Q: How does a binder grip a surface where acidic side chains, which favor water, lie among aromatic and aliphatic ones? That is the problem on this rhodanese domain-containing protein from unclassified Flavobacteriales.

The target: MNEIAPSELKKMIEENANIQIIDIRDDYVFEDFNLGGTNIPLENVINNKAQFENDKKTVFICNSGKRSSAIVRTLTVKHQLPNIYSLKGGIEAYVEQCL

The starting 89-residue minibinder: DEERRLRERADFLRRLIKRLLRKYRNAKNEKDRRRIARILVRLIRRYLAVARFVSDDDDDDDEEIKRAYAEIKAYLKEVNKELRRRRRQ

Predicted starting complex, target first:
């Protein structure tokens, strides 16, 4: 299962771990509230997959974790990219558990 | 369309605010309460800016959020006064 728990992500952020955070939400919602990283709306993720073809751990984020889990599955299975993870429960879980 | 997007933004912000208000009120120590309060002020300000374009004024939630916003701002004002006093000492 290619998921990262909110507490794990919090620890990685606090320790300045060498990770890539990709928020797949629309730019308006990213501007409203985000956990940092780069905003690449879902419809543009596949066209930008070269950005995730490296040895860095990459964590995809959406509001609830559903869309980010689906795109992680696609990138892992169809495109065979390693080190691709979804934030379990999305921003909602992170806010509940880590803030 | 634009109205649907604004409504979705407001709904999500409202859900986050409700969760954080619960955590603010139940905070176990002042460090956590201050941290959550600062996040809440930013989120509520953003929520109120968005909600005015889509709110049908229904609005027990919005009145609670506005009341909480005033309370939290007053709390942070007192926190900042205490921090200034400690610096001068």
């Amino acid at each position: 299962m290619n998921e990262i728990a909110p507490s794990e992500l919090k620890k990685m952020i606090e320790e300045n771990a060498n990770i890539q955070i990709i928020d797949i939400r629309d730019d308006y919602v990213f501007e409203d509230f985000n956990l940092g990283g780069t905003n690449i709306p879902l419809e543009n993720v596949i066209n930008n997959k070269a950005q995730f073809e490296n040895d860095k751990k990459t964590v995809f984020i959406c509001n609830s974790g559903k869309r980010s889990s689906a795109i992680v599955r696609t990138l892992t299975v169809k495109h065979q990219l390693p080190n691709i993870y979804s934030l379990k429960g999305g921003i909602e879980a992170y806010v509940e558990q880590c803030l | 369309d634009e109205e649907r997007r604004l409504r979705e933004r407001a709904d999500f912000l409202r859900r986050l605010i409700k969760r954080l208000l619960r955590k603010y009120r139940n905070a176990k120590n002042e460090k956590d309460r201050r941290r959550i309060a600062r996040i809440l002020v930013r989120l509520i300000r953003r929520y109120l800016a968005v909600a005015r374009f889509v709110s049908d004024d229904d609005d027990d939630d919005d009145e609670e959020i506005k009341r909480a916003y005033a309370e939290i701002k007053a709390y942070l004002k007192e926190v900042n006064k205490e921090l200034r006093r400690r610096r001068r000492q």

A: Its first helix lies along target Y28, D32, F33 and the stretch from I91 to L99, while its second reaches D32, F33 and L99. All structures and outcomes here are computed, with binding inferred from modelled complexes rather than measured.

Q: Each edit is to the binder, and each step is compared with the current lead. R46, in helix 2, rests against target D32 and forms a salt bridge with it. What does R46H do to affinity?

A: It reduces predicted affinity. Histidine still touches D32 but loses the bridge, probably because it is shorter and mostly uncharged.

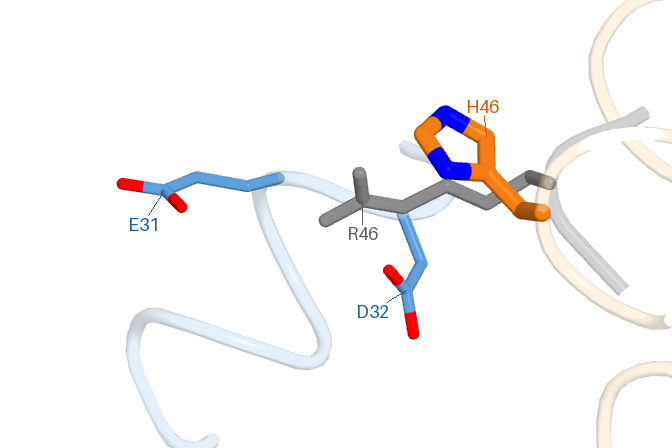
R46H near target E31 and D32, with the old side chain gray, the new one orange and target residues blue. Only one of the repeated predictions is pictured each time, with dashes for its possible hydrogen bonds; the description keeps to bonds found in a majority of the models.

Q: R15, in helix 1, bridges to target E92. How does R15K fare?

A: Better, in the prediction, and it becomes the current lead. Lysine keeps the bridge and also lies against E92, suggesting a closer fit, although binder E8 now sits near the like-charged target D26.

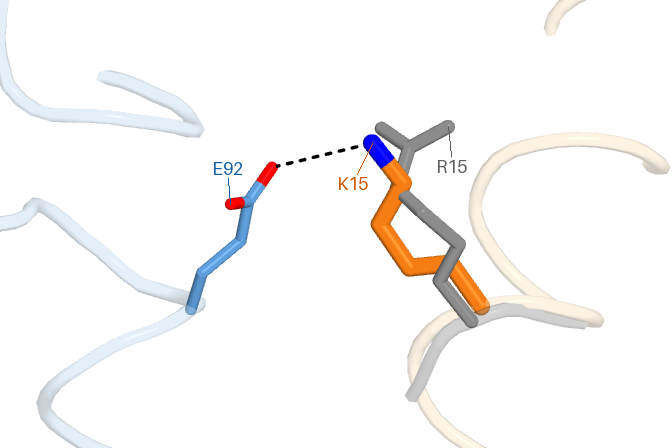
R15K beside target E92.

Q: R4 grazes target Y28, K23 touches E96 and hydrogen-bonds to the backbone of E96 and L99, and I36 grazes L99. Is the R4F, K23F, I36L variant stronger or weaker?

A: Much weaker, as modelled, with no reliable placement on the target. Phenylalanine cannot make K23's hydrogen bonds, but the three edits cannot be separated.

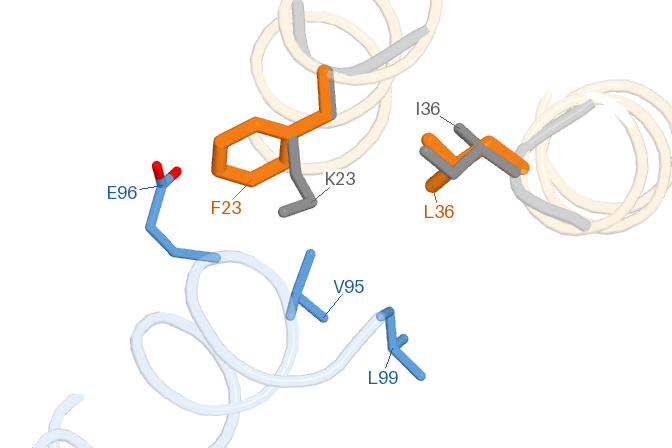
K23F and I36L, laid onto the earlier design's pose, with target V95, E96 and L99.

Q: True or false: K23E, changing only that backbone-bonding lysine at the end of helix 1, would favor binding.

A: False; it is predicted to disfavor binding heavily. Glutamate only brushes E96, and binder K15 loses its close fit against E92. A carboxylate cannot donate hydrogen bonds to backbone carbonyls, and E96 likely repels it.

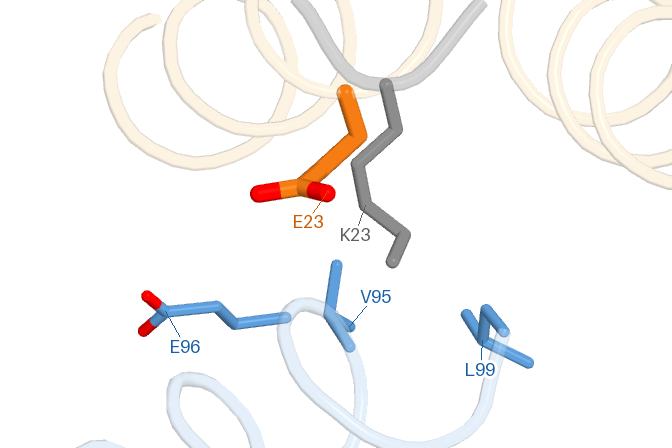
K23E with target V95, E96 and L99.

Q: R35, in helix 2, lightly touches target C98 and L99. Is binding lower or higher after R35P?

A: Essentially the same in the model, so the lead stands. Proline makes no lasting contact, while binder I36 settles against L99. The arginine apparently contributes little here.

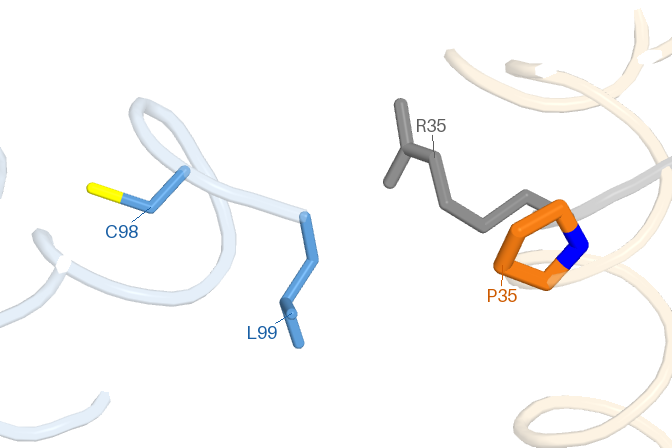
R35P near target C98 and L99.

Q: R9, in helix 1, lies against target Y28 and D32 and bridges to D32. Does R9K strengthen the hold?

A: No, predicted binding gets far weaker, and no dependable pose emerges. Charge alone is therefore not enough. Arginine's longer reach and flat guanidinium group probably let it serve the ring and the carboxylate together.

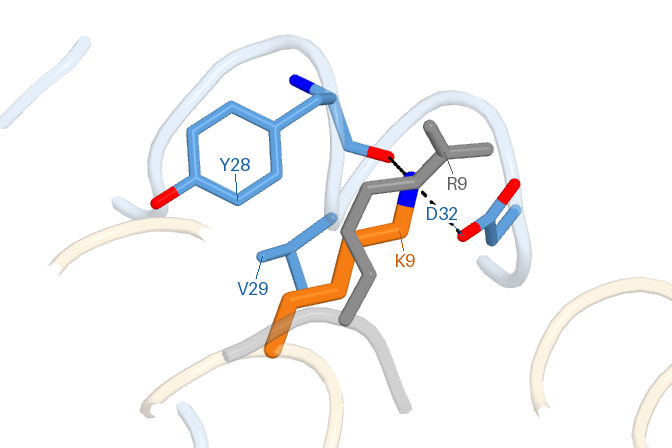
R9K with target Y28, V29 and D32.

Q: R5 rests on target Y28, R9 engages Y28 and D32, and L20 meets V95. What do R5H, R9L and L20Q together do to affinity?

A: They sharply reduce predicted affinity and leave the pose uncertain. Given R9K, losing that arginine could suffice, though the other edits may contribute.

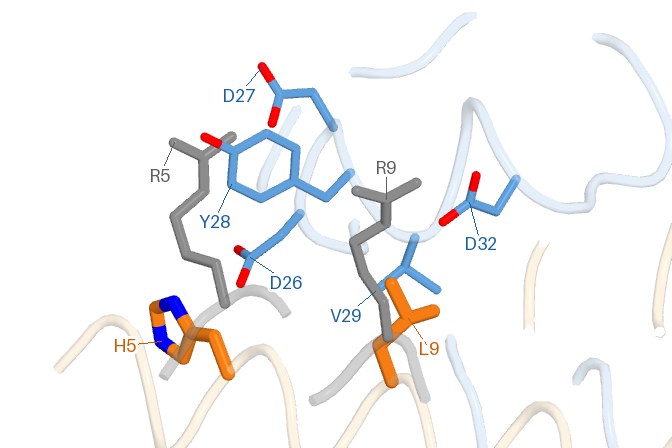
R9L and R5H with target D26, D27, Y28, V29 and D32.

Q: R19, in helix 1, touches target E92 and bridges to it. How does R19Q compare?

A: About equally, by prediction, and it is not kept. Glutamine hydrogen-bonds to E96 and the E92 backbone and leans on V95, which may offset the lost bridge.

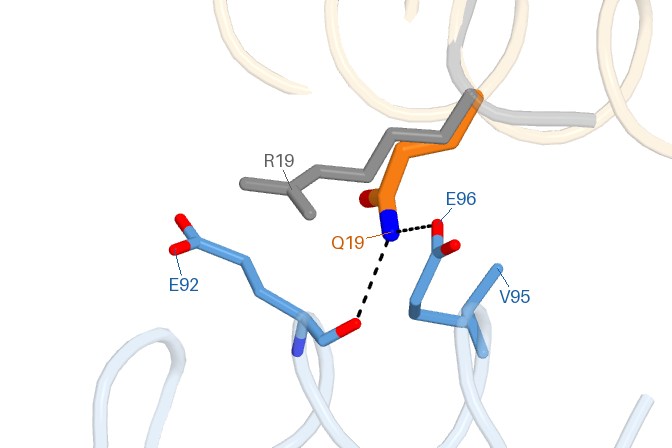
R19Q with target E92, V95 and E96.

Q: Back at R35, with its light touch on target C98 and L99, is R35N stronger or weaker?

A: Neither; it is modelled on par with the lead, which stays. Like proline, asparagine finds no stable partner, again suggesting a peripheral position.

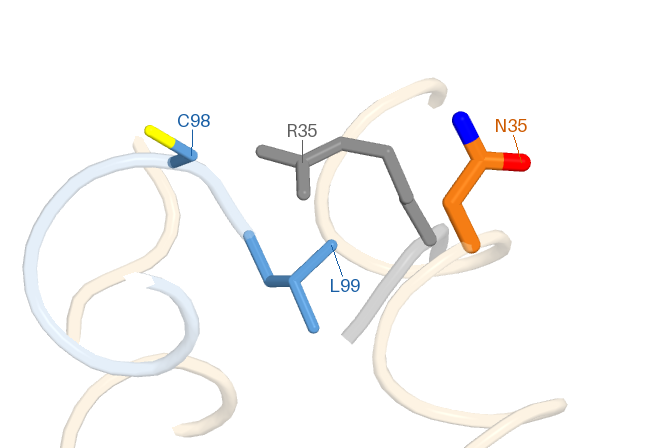
R35N near target C98 and L99.

Q: E8 sits near target D26, hydrogen-bonds to Y28 and touches Y28 and V29. L20 meets V95, and I39 meets L99. True or false: E8R, L20V and I39F would favor binding.

A: False; the computed loss is large. R8 keeps the hydrogen bond but not the snug fit, V20 shifts to L99, and F39 reaches both F33 and L99. Removing a charge repulsion does not guarantee a gain, and these contacts single out no cause.

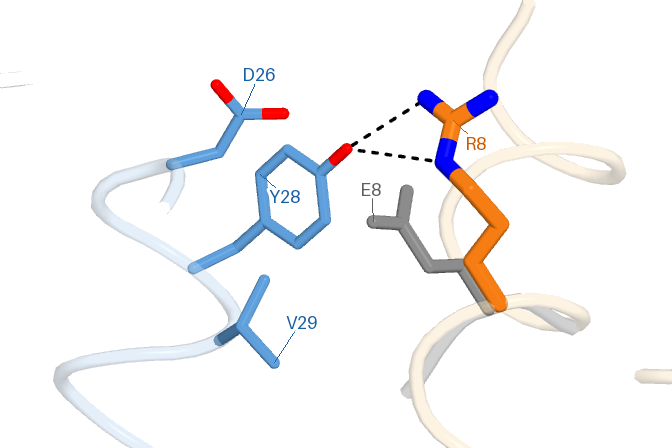
E8R with target D26, Y28 and V29.

Q: Is binding lower or higher after R19E, which reverses the charge that bridges to target E92?

A: Essentially unchanged in the prediction, so it is not adopted. Glutamate rests against E96, and binder E8 no longer crowds D26. With R19Q, this suggests the bridge from position 19 is dispensable.

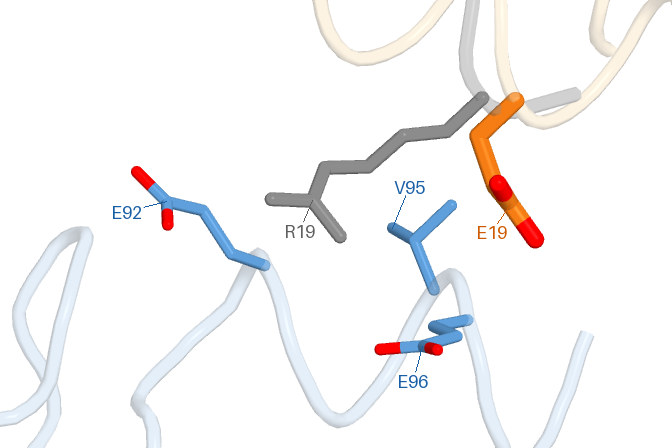
R19E with target E92, V95 and E96.

Q: K23 touches target E96 and bonds to the backbone of E96 and L99. Does K23H strengthen the hold?

A: No, expected binding stays roughly level, and lysine remains. Histidine bonds to the backbone of V95 and E96, and both it and binder L20 meet L99. Binder E8 loses its Y28 bond and its closeness to D26. Set beside K23E, this suggests that donating hydrogen bonds matters more than carrying a full positive charge.

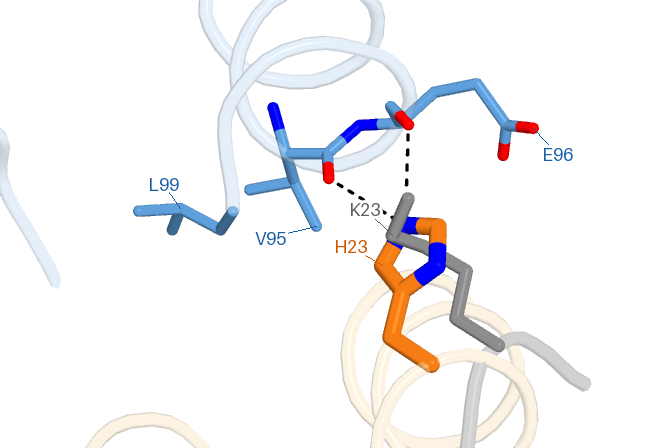
K23H with target V95, E96 and L99.

Q: E8 contacts target Y28 and V29, R9 holds Y28 and D32, and L16 nestles among F33, I91 and V95. What do E8K, R9Q and L16Y do to affinity?

A: Predicted affinity falls steeply, with no trustworthy pose. Tyrosine may be too bulky for that hydrophobic patch, but the loss of R9 could explain the result by itself.

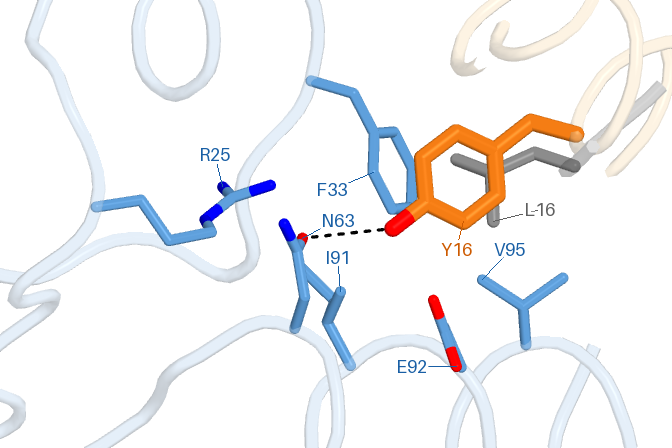
L16Y with target R25, F33, N63, I91, E92 and V95.

Q: R19 bridges to target E92, L20 meets V95, and R42 grazes F33. How does the R19A, L20A, R42Q variant fare?

A: Better in the model, making it the current lead. A19 sits against E96, A20 skims V95 and L99, and Q42 skims D32. Binder K23 trades its backbone bond from E96 to Q97, I36 meets L99, and R35 approaches the like-charged target K10. Binder E8 loses its Y28 bond and its closeness to D26. Smaller side chains may let the helices settle better, but no single edit can be credited.

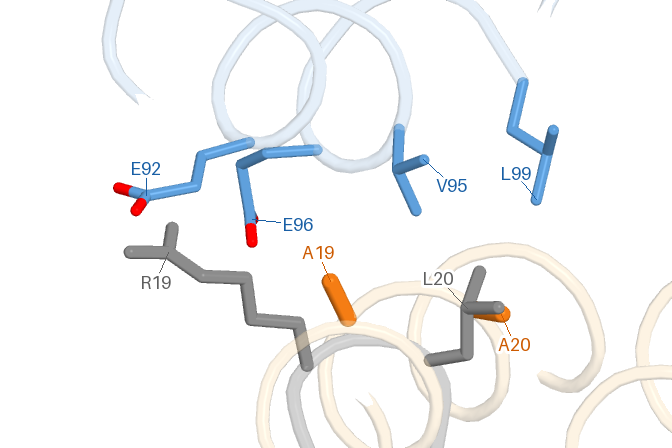
R19A and L20A with target E92, V95, E96 and L99.

Q: In this lead, R22 bridges to target E96, R35 bonds to the L99 backbone near K10, and I39 touches F33 and L99. Is R22F, R35Q, I39L stronger or weaker?

A: Weaker, by prediction. L39 keeps both partners, but F22 and Q35 have no persistent ones. Binder A19 also loses E96, and K23 its Q97 bond. The missing bridge is a plausible cause, though it is not isolated.

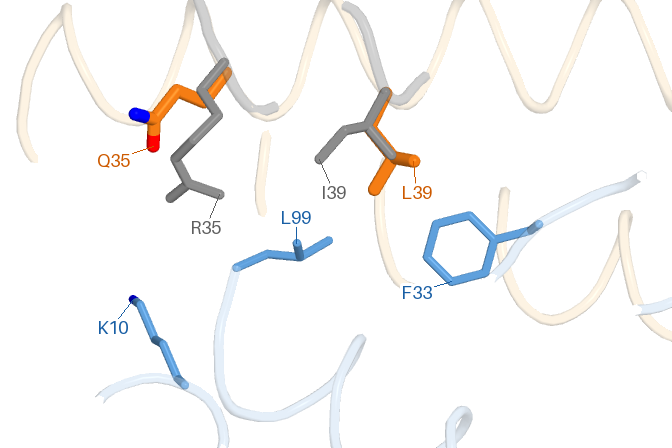
I39L and R35Q with target K10, F33 and L99.

Q: R5 brushes target Y28, L13 rests on D32, and A19 on E96. True or false: R5K, L13F and A19V would favor binding.

A: False; modelled binding is far worse. K5 lies against Y28, F13 keeps D32, and V19 touches V95 and E96, while binder K23 swings from Q97 back to E96. The contacts do not explain so large a drop.

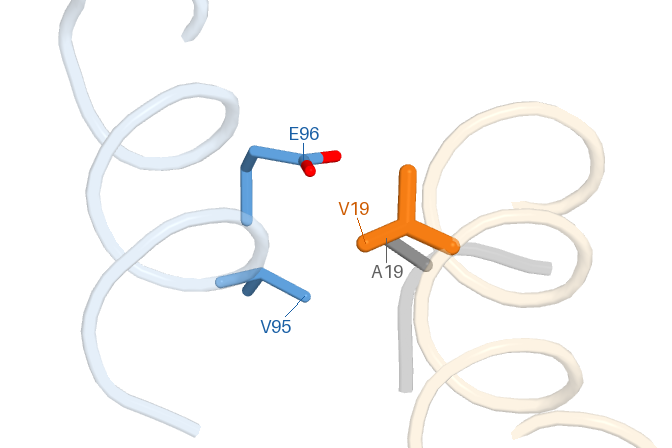
A19V with target V95 and E96.

Q: Which design is best overall?

A: The one carrying R15K, R19A, L20A and R42Q. It is predicted to bind far better than the start, with a confidently modelled interface.

Its sequence: DEERRLRERADFLRKLIKAALRKYRNAKNEKDRRRIARILVQLIRRYLAVARFVSDDDDDDDEEIKRAYAEIKAYLKEVNKELRRRRRQ

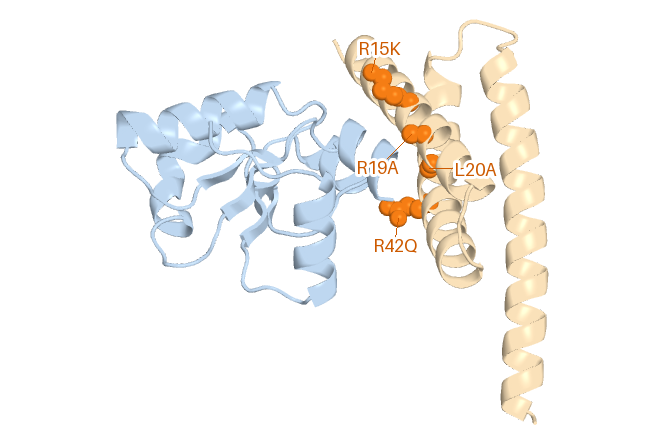
The final complex, with the target pale blue, the binder pale orange and side chains that differ from the start as orange spheres.

Q: What does this target want from a binder?

A: The predictions favor a hydrophobic center bordered by well-placed positive side chains. Binder F12 covers target N63, I91 and E92, and L16 covers F33, I91 and V95. L13 rests on D32, while I36, I39 and L43 cover L99 and F33. These roles come from the modelled contacts, since none of those positions is edited alone.

Around them, the predictions favor arginine at 9 for Y28 and D32, arginine at 46 for D32, lysine at 15 for E92, and a hydrogen-bond donor at 23 for the backbone near the target's end. R22 is probably worth keeping for E96. Positions 19 and 35 tolerate varied side chains, and alanines at 19 and 20 do well together with Q42.

The predictions disfavor replacing R9, even with lysine, shortening R46 to histidine, or placing an acid at 23. Every variant that adds phenylalanine or tyrosine also fares worse, though always alongside other edits, so extra aromatic bulk calls for caution.